# Shaping a minibinder for prefoldin subunit alpha

A methionine, flexible and oily, sits between glutamates on a helix of our target, prefoldin subunit alpha from *Methanococcus vannielii*. An 83-residue minibinder lays its fourth helix against this surface. All structures and binding effects here are computed rather than measured.

Target sequence: MNEELQNQFMALDVYNQQVQKLQEELSNIDLMIMELVRAIESMESLKTSGEIMLPLGAGSFVKADVKNPEKIILSVGVDVLLEKDVEEVILDFKNSLDELEKTKELITTQIQKTSKEVTRIRGELEKRAAAIEKQSQTKRGHSGSN

Starting binder: MTREEHRAEIAKEPNPEKARELMGVVDAYFDSGDPVQGLLDLRAVLRKHVPDRGMRPLMMLRFALENGFDLGDPRVQAALDSA

The two are predicted to dock like this:
């Protein structure tokens, strides 16, 4: 197999790994979006009701009254907690949702673009392999026809 | 994306220090055309201003995709993986 064919096989493998990695990132983004949407909905409902349902696990909940619905305790990384106005947190989370949606669109576009390239390279390799096989068969046939 | 489009998006950032530093990253990238250095510069700003560790890699990947960086380039991939 010549060097050009080997380079195309290696490129194909790299592109397939990229698509798989990007698909995993899409799944992660969808989970992050679901979490943010749920958090925003919960915080929005605090404006009109001081009563929430606290999950206890195993599909169970308890009703609770919220003492200070105007303040949210937010994890800001490295075991650091910060208290912020609920309206500020809602805005921050909506901005994060916007960021995630834009990233998701770009990743989706990149997957489509890379998948088209994979299809093109695979088709080119199949045509090259078929042409080599046909040349081999033609040479054997011509030698035998005499 | 163009430099102007990047700057317009950064202008929406309410933290003026973060906005200024992000503007610096964008301007340096468009002046140099160096994708790897652009990602490393962005990484430094994100480590300072974006506490959510899950968001940092996604913001770096977004920058790469917005500007058409070659994801097959091992140096670009190494920079993205370092987020």
């Amino acid at each position: 197999m010549n060097e050009e064919l080997q380079n195309q096989f290696m490129a194909l493998d790299v592109y397939n790994q990229q698509v798989q990695k990007l698909q995993e990132e899409l799944s992660n983004i969808d989970l992050m979006i679901m979490e943010l949407v749920r958090a925003i909905e919960s915080m929005e409902s605090l404006k009109t009701s001081g009563e929430i349902m606290l999950p206890l696990g195993a599909g169970s909940f308890v009703k609770a009254d919220v003492k200070n619905p105007e303040k949210i305790i937010l994890s800001v990384g490295v075991d650091v907690l910060l208290e912020k106005d609920v309206e500020e947190v809602i805005l921050d989370f909506k901005n994060s949702l916007d960021e995630l949606e834009k990233t998701k669109e770009l990743i989706t576009t990149q997957i489509q673009k890379t998948s088209k390239e994979v299809t093109r390279i695979r088709g080119e390799l199949e045509k090259r392999a078929a042409a080599i096989e046909k040349q081999s068969q033609t040479k054997r046939g011509h030698s035998g026809s005499n | 994306m163009t430099r102007e489009e990047h700057r317009a998006e950064i202008a929406k950032e309410p933290n003026p220090e973060k906005a200024r530093e992000l503007m610096g990253v964008v301007d340096a990238y468009f002046d140099s055309g160096d994708p790897v250095q652009g990602l490393l510069d962005l990484r430094a700003v994100l480590r300072k201003h974006v506490p959510d560790r899950g968001m940092r890699p996604l913001m770096m990947l977004r920058f790469a995709l917005e500007n058409g960086f070659d994801l097959g380039d091992p140096r670009v991939q190494a920079a993205l993986d370092s987020a």

Each round mutates the reference, meaning the best binder so far.

## The central helix and its flanks

Round 1 combines Leu58→Trp, Leu61→Trp and Gly72→Glu. In helix 4, Leu58 rests against target Ile29 and Met32, and Leu61 against target Ile107; loop residue Gly72 grazes target Gln18. Is this bad news for binding?

Prediction: Yes, binding suffers badly, and the reference stays. No reliable bound arrangement emerges. Two tryptophans may crowd the interface, but no single mutation can be blamed.

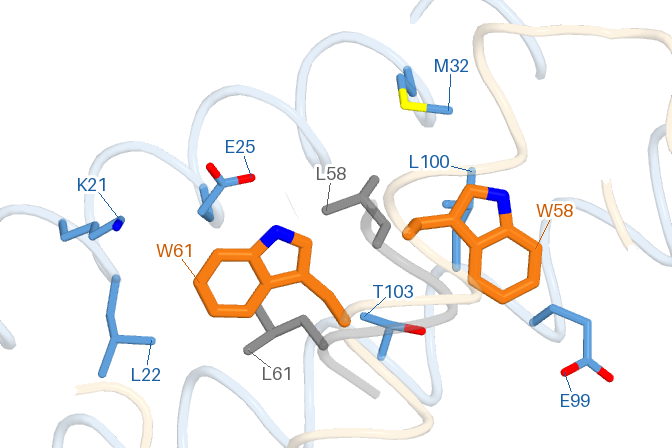
Leu58→Trp and Leu61→Trp, with old side chains gray, new ones orange, and target residues including Glu25 and Met32 blue. The close-ups each come from a single predicted structure, whose polar contacts are dashed; the text counts only contacts that most of the models share.

Round 2 makes Leu71→Gln in a loop, where leucine brushes target Gln18 and Gln110. Does it hurt binding?

Prediction: No, it is essentially neutral and is not kept. Gln71 settles against target Gln18, and binder Gln77 hydrogen-bonds to target Lys21. Such polar contacts may only replace those with water.

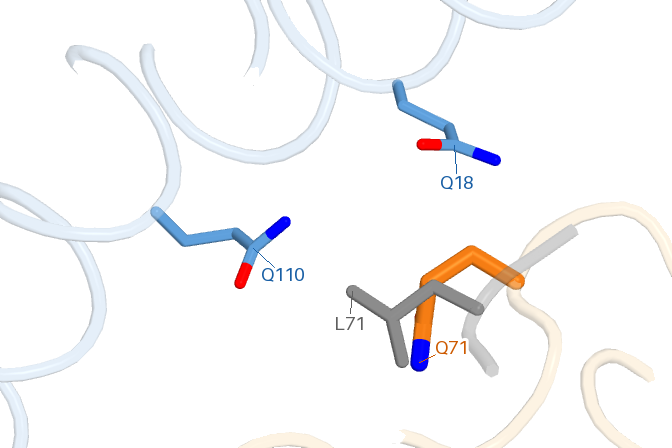
Leu71→Gln beside target Gln18 and Gln110.

Round 3 makes Glu9→Lys in helix 1, where glutamate forms a salt bridge with target Lys102. Where does this variant stand?

Prediction: Ahead of the reference, which it replaces. Lys9 only skims target Glu99. Binder Leu61 gains target Leu22 and Glu25, and binder Leu71 a backbone hydrogen bond with target Gln18, while binder Met55 and Glu66 lose packing. These contacts do not clearly explain the gain.

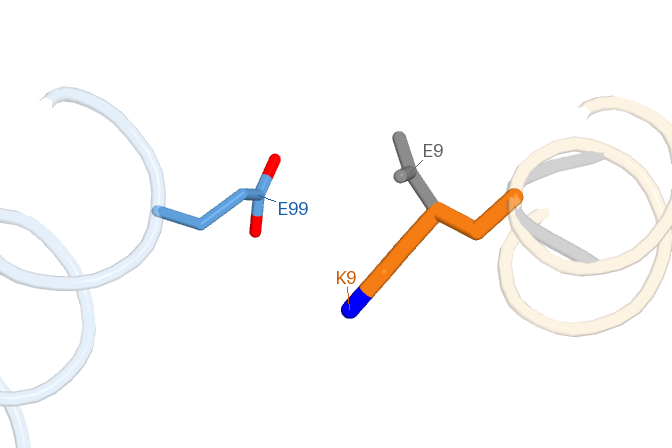
Glu9→Lys near target Glu99, with the old binder laid onto the new pose.

## Around target Ile29 and Met32

Round 4 combines Leu58→Met, Leu61→His and Gly72→Ser. Leu58 touches target Ile29 and Met32; Leu61 meets target Leu22, Glu25 and Ile107; Gly72 grazes target Gln18. Is the set positive, negative or null for affinity?

Prediction: Positive, most likely, and all three carry forward. Met58 adds target Leu100 and Thr103 and a backbone hydrogen bond with target Glu25. His61 makes little contact, while Ser72 meets target Tyr15. Methionine's flexibility may help it span the nonpolar patch, though its share is unknown.

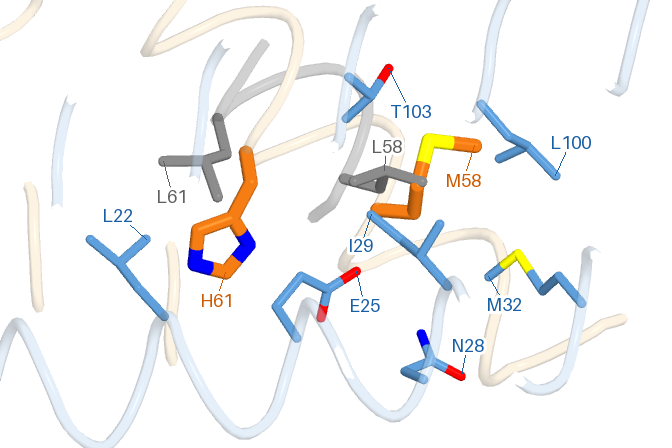
Leu58→Met and Leu61→His among target Leu22, Glu25, Met32 and Leu100.

Round 5 makes Met58→Asn, Leu65→Asn and Ser72→Ile. Met58 and Ser72 hold the contacts just described, while Leu65 in helix 4 lies against target Leu106, Ile107 and Gln110. What would you anticipate?

Prediction: A steep decline, so the reference stands. The binder has no dependable placement, plausibly because polar asparagines suit these oily patches poorly.

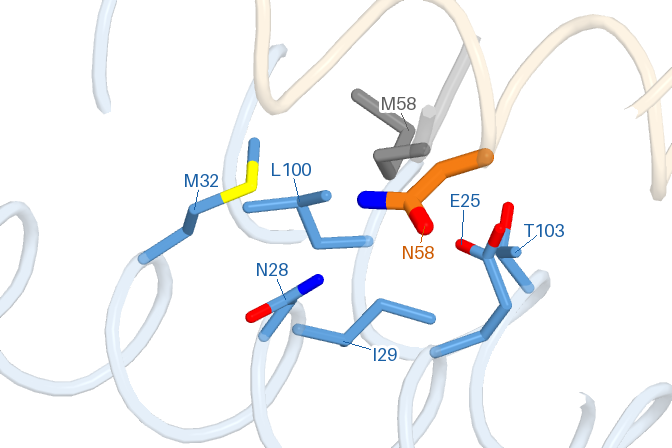
Met58→Asn with target Ile29, Met32 and Leu100.

## The core and its rim

Round 6 combines Pro14→Arg, His61→Leu and Arg62→Lys. Loop residue Pro14 touches target Val76; in helix 4, His61 brushes target Leu22 and Glu25, and Arg62 meets target Thr103. Could these tighten the hold?

Prediction: No, the hold stays similar, and none is kept. The binder shifts: Arg14 pairs with target Asp92, Lys62 with target Glu99, and Leu61 meets target Glu25 and Ile107. Backbone hydrogen bonds lost at binder Gly54 and Met58 may offset this.

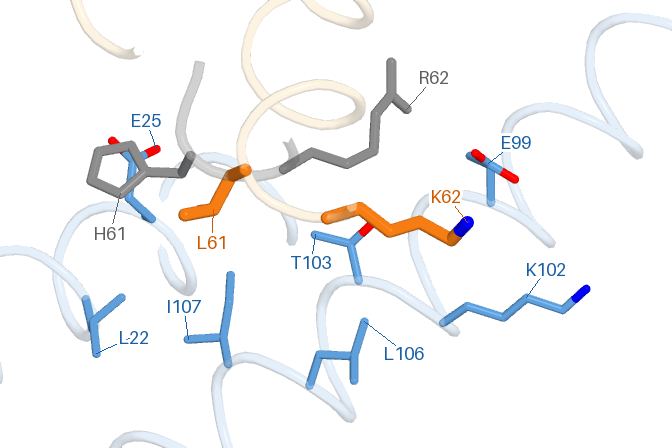
Arg62→Lys and His61→Leu near target Glu25, Glu99 and Ile107.

Round 7 combines Pro14→Arg, Met58→Val and Gly68→Asp. Pro14 touches target Val76, Met58 spans the patch around target Met32, and loop residue Gly68 has no steady partner. Is this bad news?

Prediction: No, it is neutral news, and the reference stays. Asp68 pairs with target Lys113, Arg14 merely grazes target Leu91, and Val58 lacks methionine's contact with target Ile29. Gains and losses may cancel.

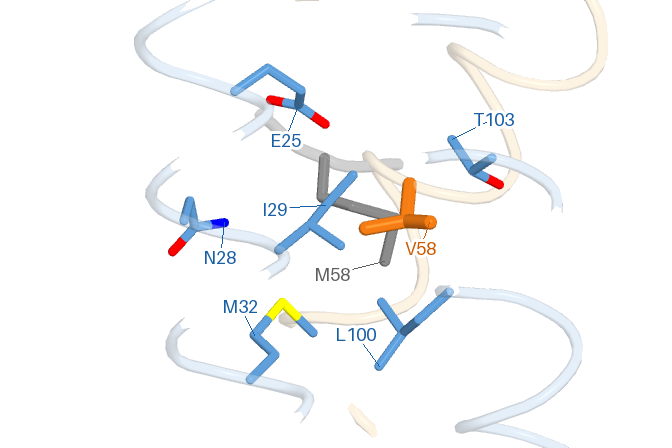
Met58→Val among target Ile29, Met32, Leu100 and Thr103.

Round 8 joins Pro14→Arg and Met58→Val, from the same starting contacts, with Gly54→Arg. Gly54, in helix 4, makes a backbone hydrogen bond with target Asn28. Before ordering this variant, would you expect harm?

Prediction: No, it helps, and becomes the reference. In a shifted pose, Arg54 leans on target Met32 and pairs with target Glu35, Arg14 pairs with target Asp92, and Val58 touches target Ile29, Leu100 and Thr103. Comparison with round 7 points toward Arg54, whose long stem and positive tip suit its partners, although Asp68 is also absent.

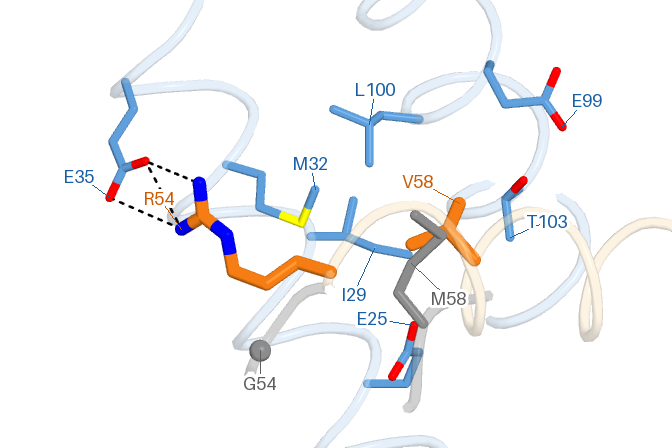
Met58→Val and Gly54→Arg near target Ile29, Met32 and Glu35.

## The loops and helix 4

Round 9 makes Ser72→Leu, where serine touches target Tyr15. Where does it stand?

Prediction: Level with the reference, which stays. Leu72 adds target Gln18, but binder Leu71 loses that same partner, suggesting that packing is merely redistributed.

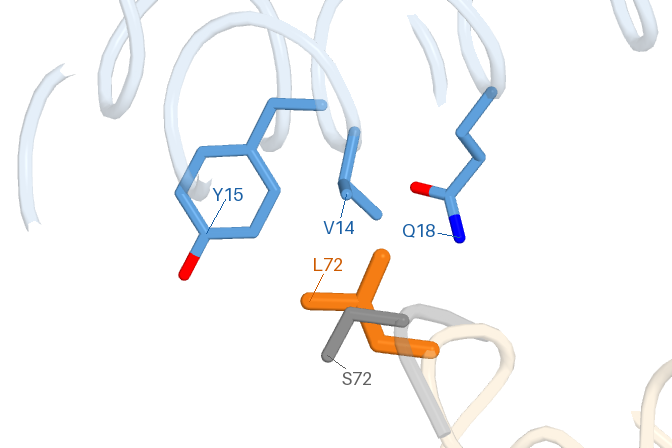
Ser72→Leu beside target Val14, Tyr15 and Gln18.

Round 10 combines Arg14→Lys, Ala28→Arg and Val58→Ile. Arg14 engages target Leu91 and Asp92; Ala28, in helix 2, has no steady partner; Val58 contacts target Glu25, Ile29, Leu100 and Thr103. Positive, negative or null?

Prediction: Negative, most likely, so none is kept. Lys14 pairs with target Glu88 and Asp92 but approaches the like-charged target Lys84, and Arg28 finds no partner. Ile58 gains target Met32 while losing target Leu100 and Thr103. Repulsion or altered packing could be responsible.

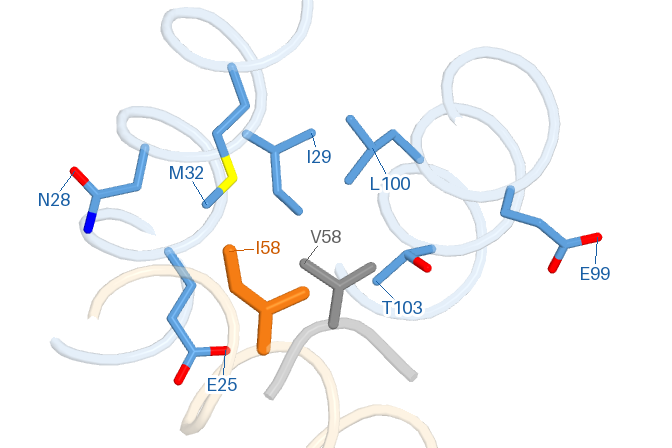
Val58→Ile among target Glu25, Ile29, Met32 and Leu100.

Round 11 makes Pro51→Met in a loop, where proline rests on target Val76. What outcome would you expect?

Prediction: Essentially no change, and proline stays. Met51 touches the same valine, so its extra length apparently adds little.

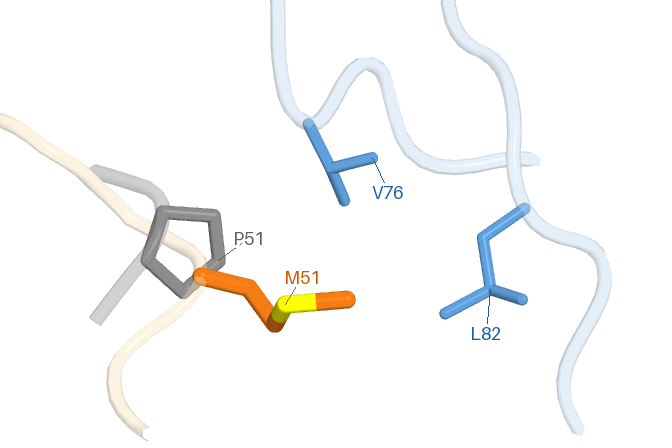
Pro51→Met near target Val76 and Leu82.

Round 12 combines Met55→Leu, Arg62→Ser and Asp81→Glu. Met55, in helix 4, covers target Met32, Ser96, Glu99 and Leu100. Arg62 pairs with target Glu99 and touches target Lys102 and Thr103; Asp81, in helix 5, pairs with target Lys21. Could the hold tighten?

Prediction: No, it becomes much looser, and the reference stays. Leu55 retains only target Leu100, Ser62 scarcely reaches the target, and Glu81 has no lasting contact. Lost packing and salt bridges probably compound each other.

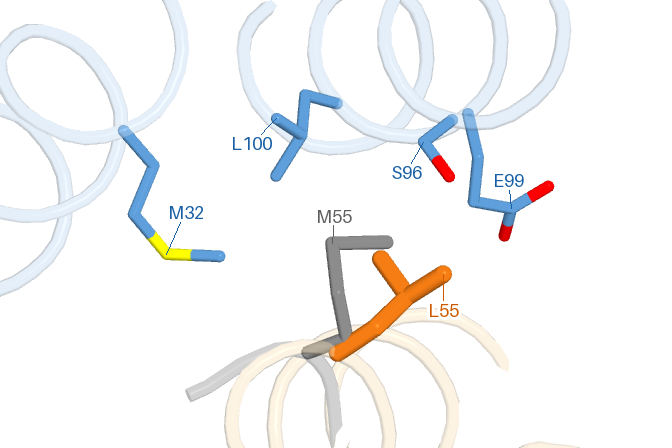
Met55→Leu with target Met32, Ser96, Glu99 and Leu100.

Round 13 makes Pro51→Trp, again at the contact with target Val76. Does this spell trouble?

Prediction: No, it is neutral, and proline remains. Trp51 adds target Leu74 and Phe93, but binder Arg14, Val58 and His61 give up some packing, possibly cancelling the benefit.

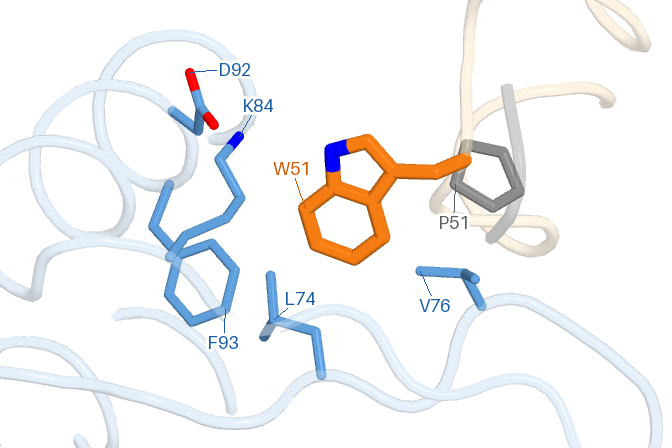
Pro51→Trp beside target Leu74, Val76 and Phe93.

## Charges along the target helices

Round 14 combines Lys9→Glu, Pro57→His and Arg62→Lys. Lys9 now lacks a steady partner; Pro57, in helix 4, grazes target Glu25; Arg62 pairs with target Glu99 near the positive target Lys102. Does the set hurt binding?

Prediction: No, it helps, and becomes the reference. Glu9 again pairs with target Lys102, and His57 hydrogen-bonds to target Glu25. Lys62 keeps the salt bridge without the close like charge, although binder Lys12 now nears target Lys102. Better polar matching may explain the gain, but round 3 cautions against crediting Glu9.

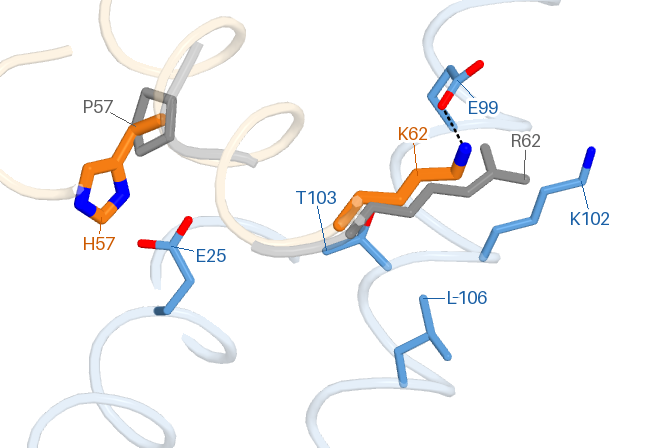
Arg62→Lys and Pro57→His near target Glu25, Glu99 and Lys102.

Round 15 makes Lys62→Gln. Lysine pairs with target Glu99 and lies along target Lys102 and Thr103. Where does this variant land?

Prediction: Behind the reference, so lysine stays. Gln62 touches and hydrogen-bonds to target Thr103, apparently too little to replace the salt bridge and wider packing.

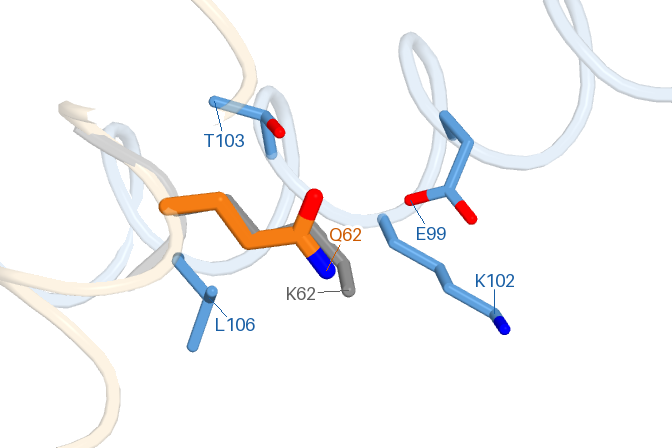
Lys62→Gln with target Glu99, Lys102 and Thr103.

Round 16 makes Arg54→His. Arginine lies against target Met32 and pairs with target Glu35. How would you rate it for affinity?

Prediction: Negative, most likely, so arginine stays. His54 keeps the methionine contact but loses the salt bridge, probably because histidine is shorter and mostly uncharged.

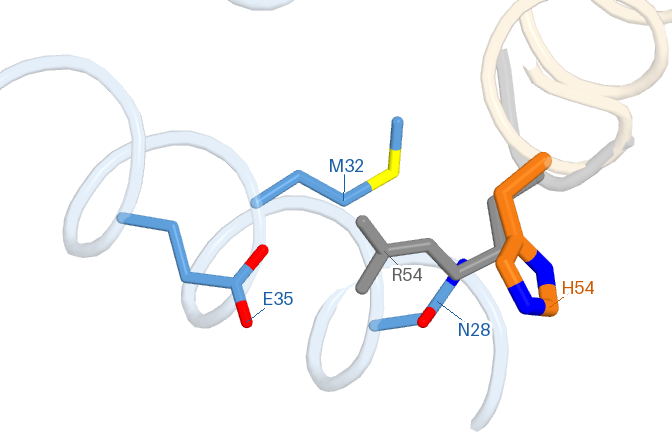
Arg54→His beside target Asn28, Met32 and Glu35.

## The whole interface

The round 14 design ranks best overall, with predicted binding far better than the start's and a confidently modelled interface.

Final binder: MTREEHRAEIAKERNPEKARELMGVVDAYFDSGDPVQGLLDLRAVLRKHVPDRRMRHVMMHKFALENGFDLSDPRVQAALDSA

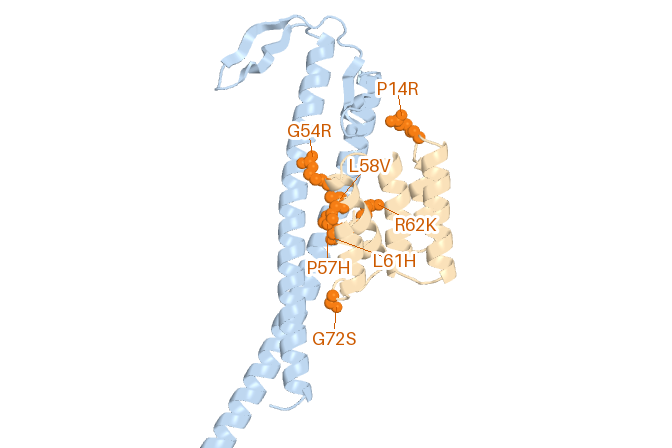
The final complex, with the target pale blue, the binder pale orange and side chains that differ from the start as orange spheres.

The predictions favor a nonpolar core on binder helix 4: Met55 and Val58 against target Met32 and Leu100, and Leu65 against target Leu106 and Ile107. Around it they favor long, positive side chains, with Arg54 facing target Glu35 and Lys62 facing target Glu99, both supported by single mutations. Binder Arg14 and His57 suit target Asp92 and Glu25, though their evidence comes from combinations.

Larger side chains at binder positions 51 and 72 bring no predicted gain. The predictions argue against removing the charge at binder 54 or 62 and, less certainly because other mutations accompany them, against tryptophan at 58 and 61 or asparagine at 58 and 65.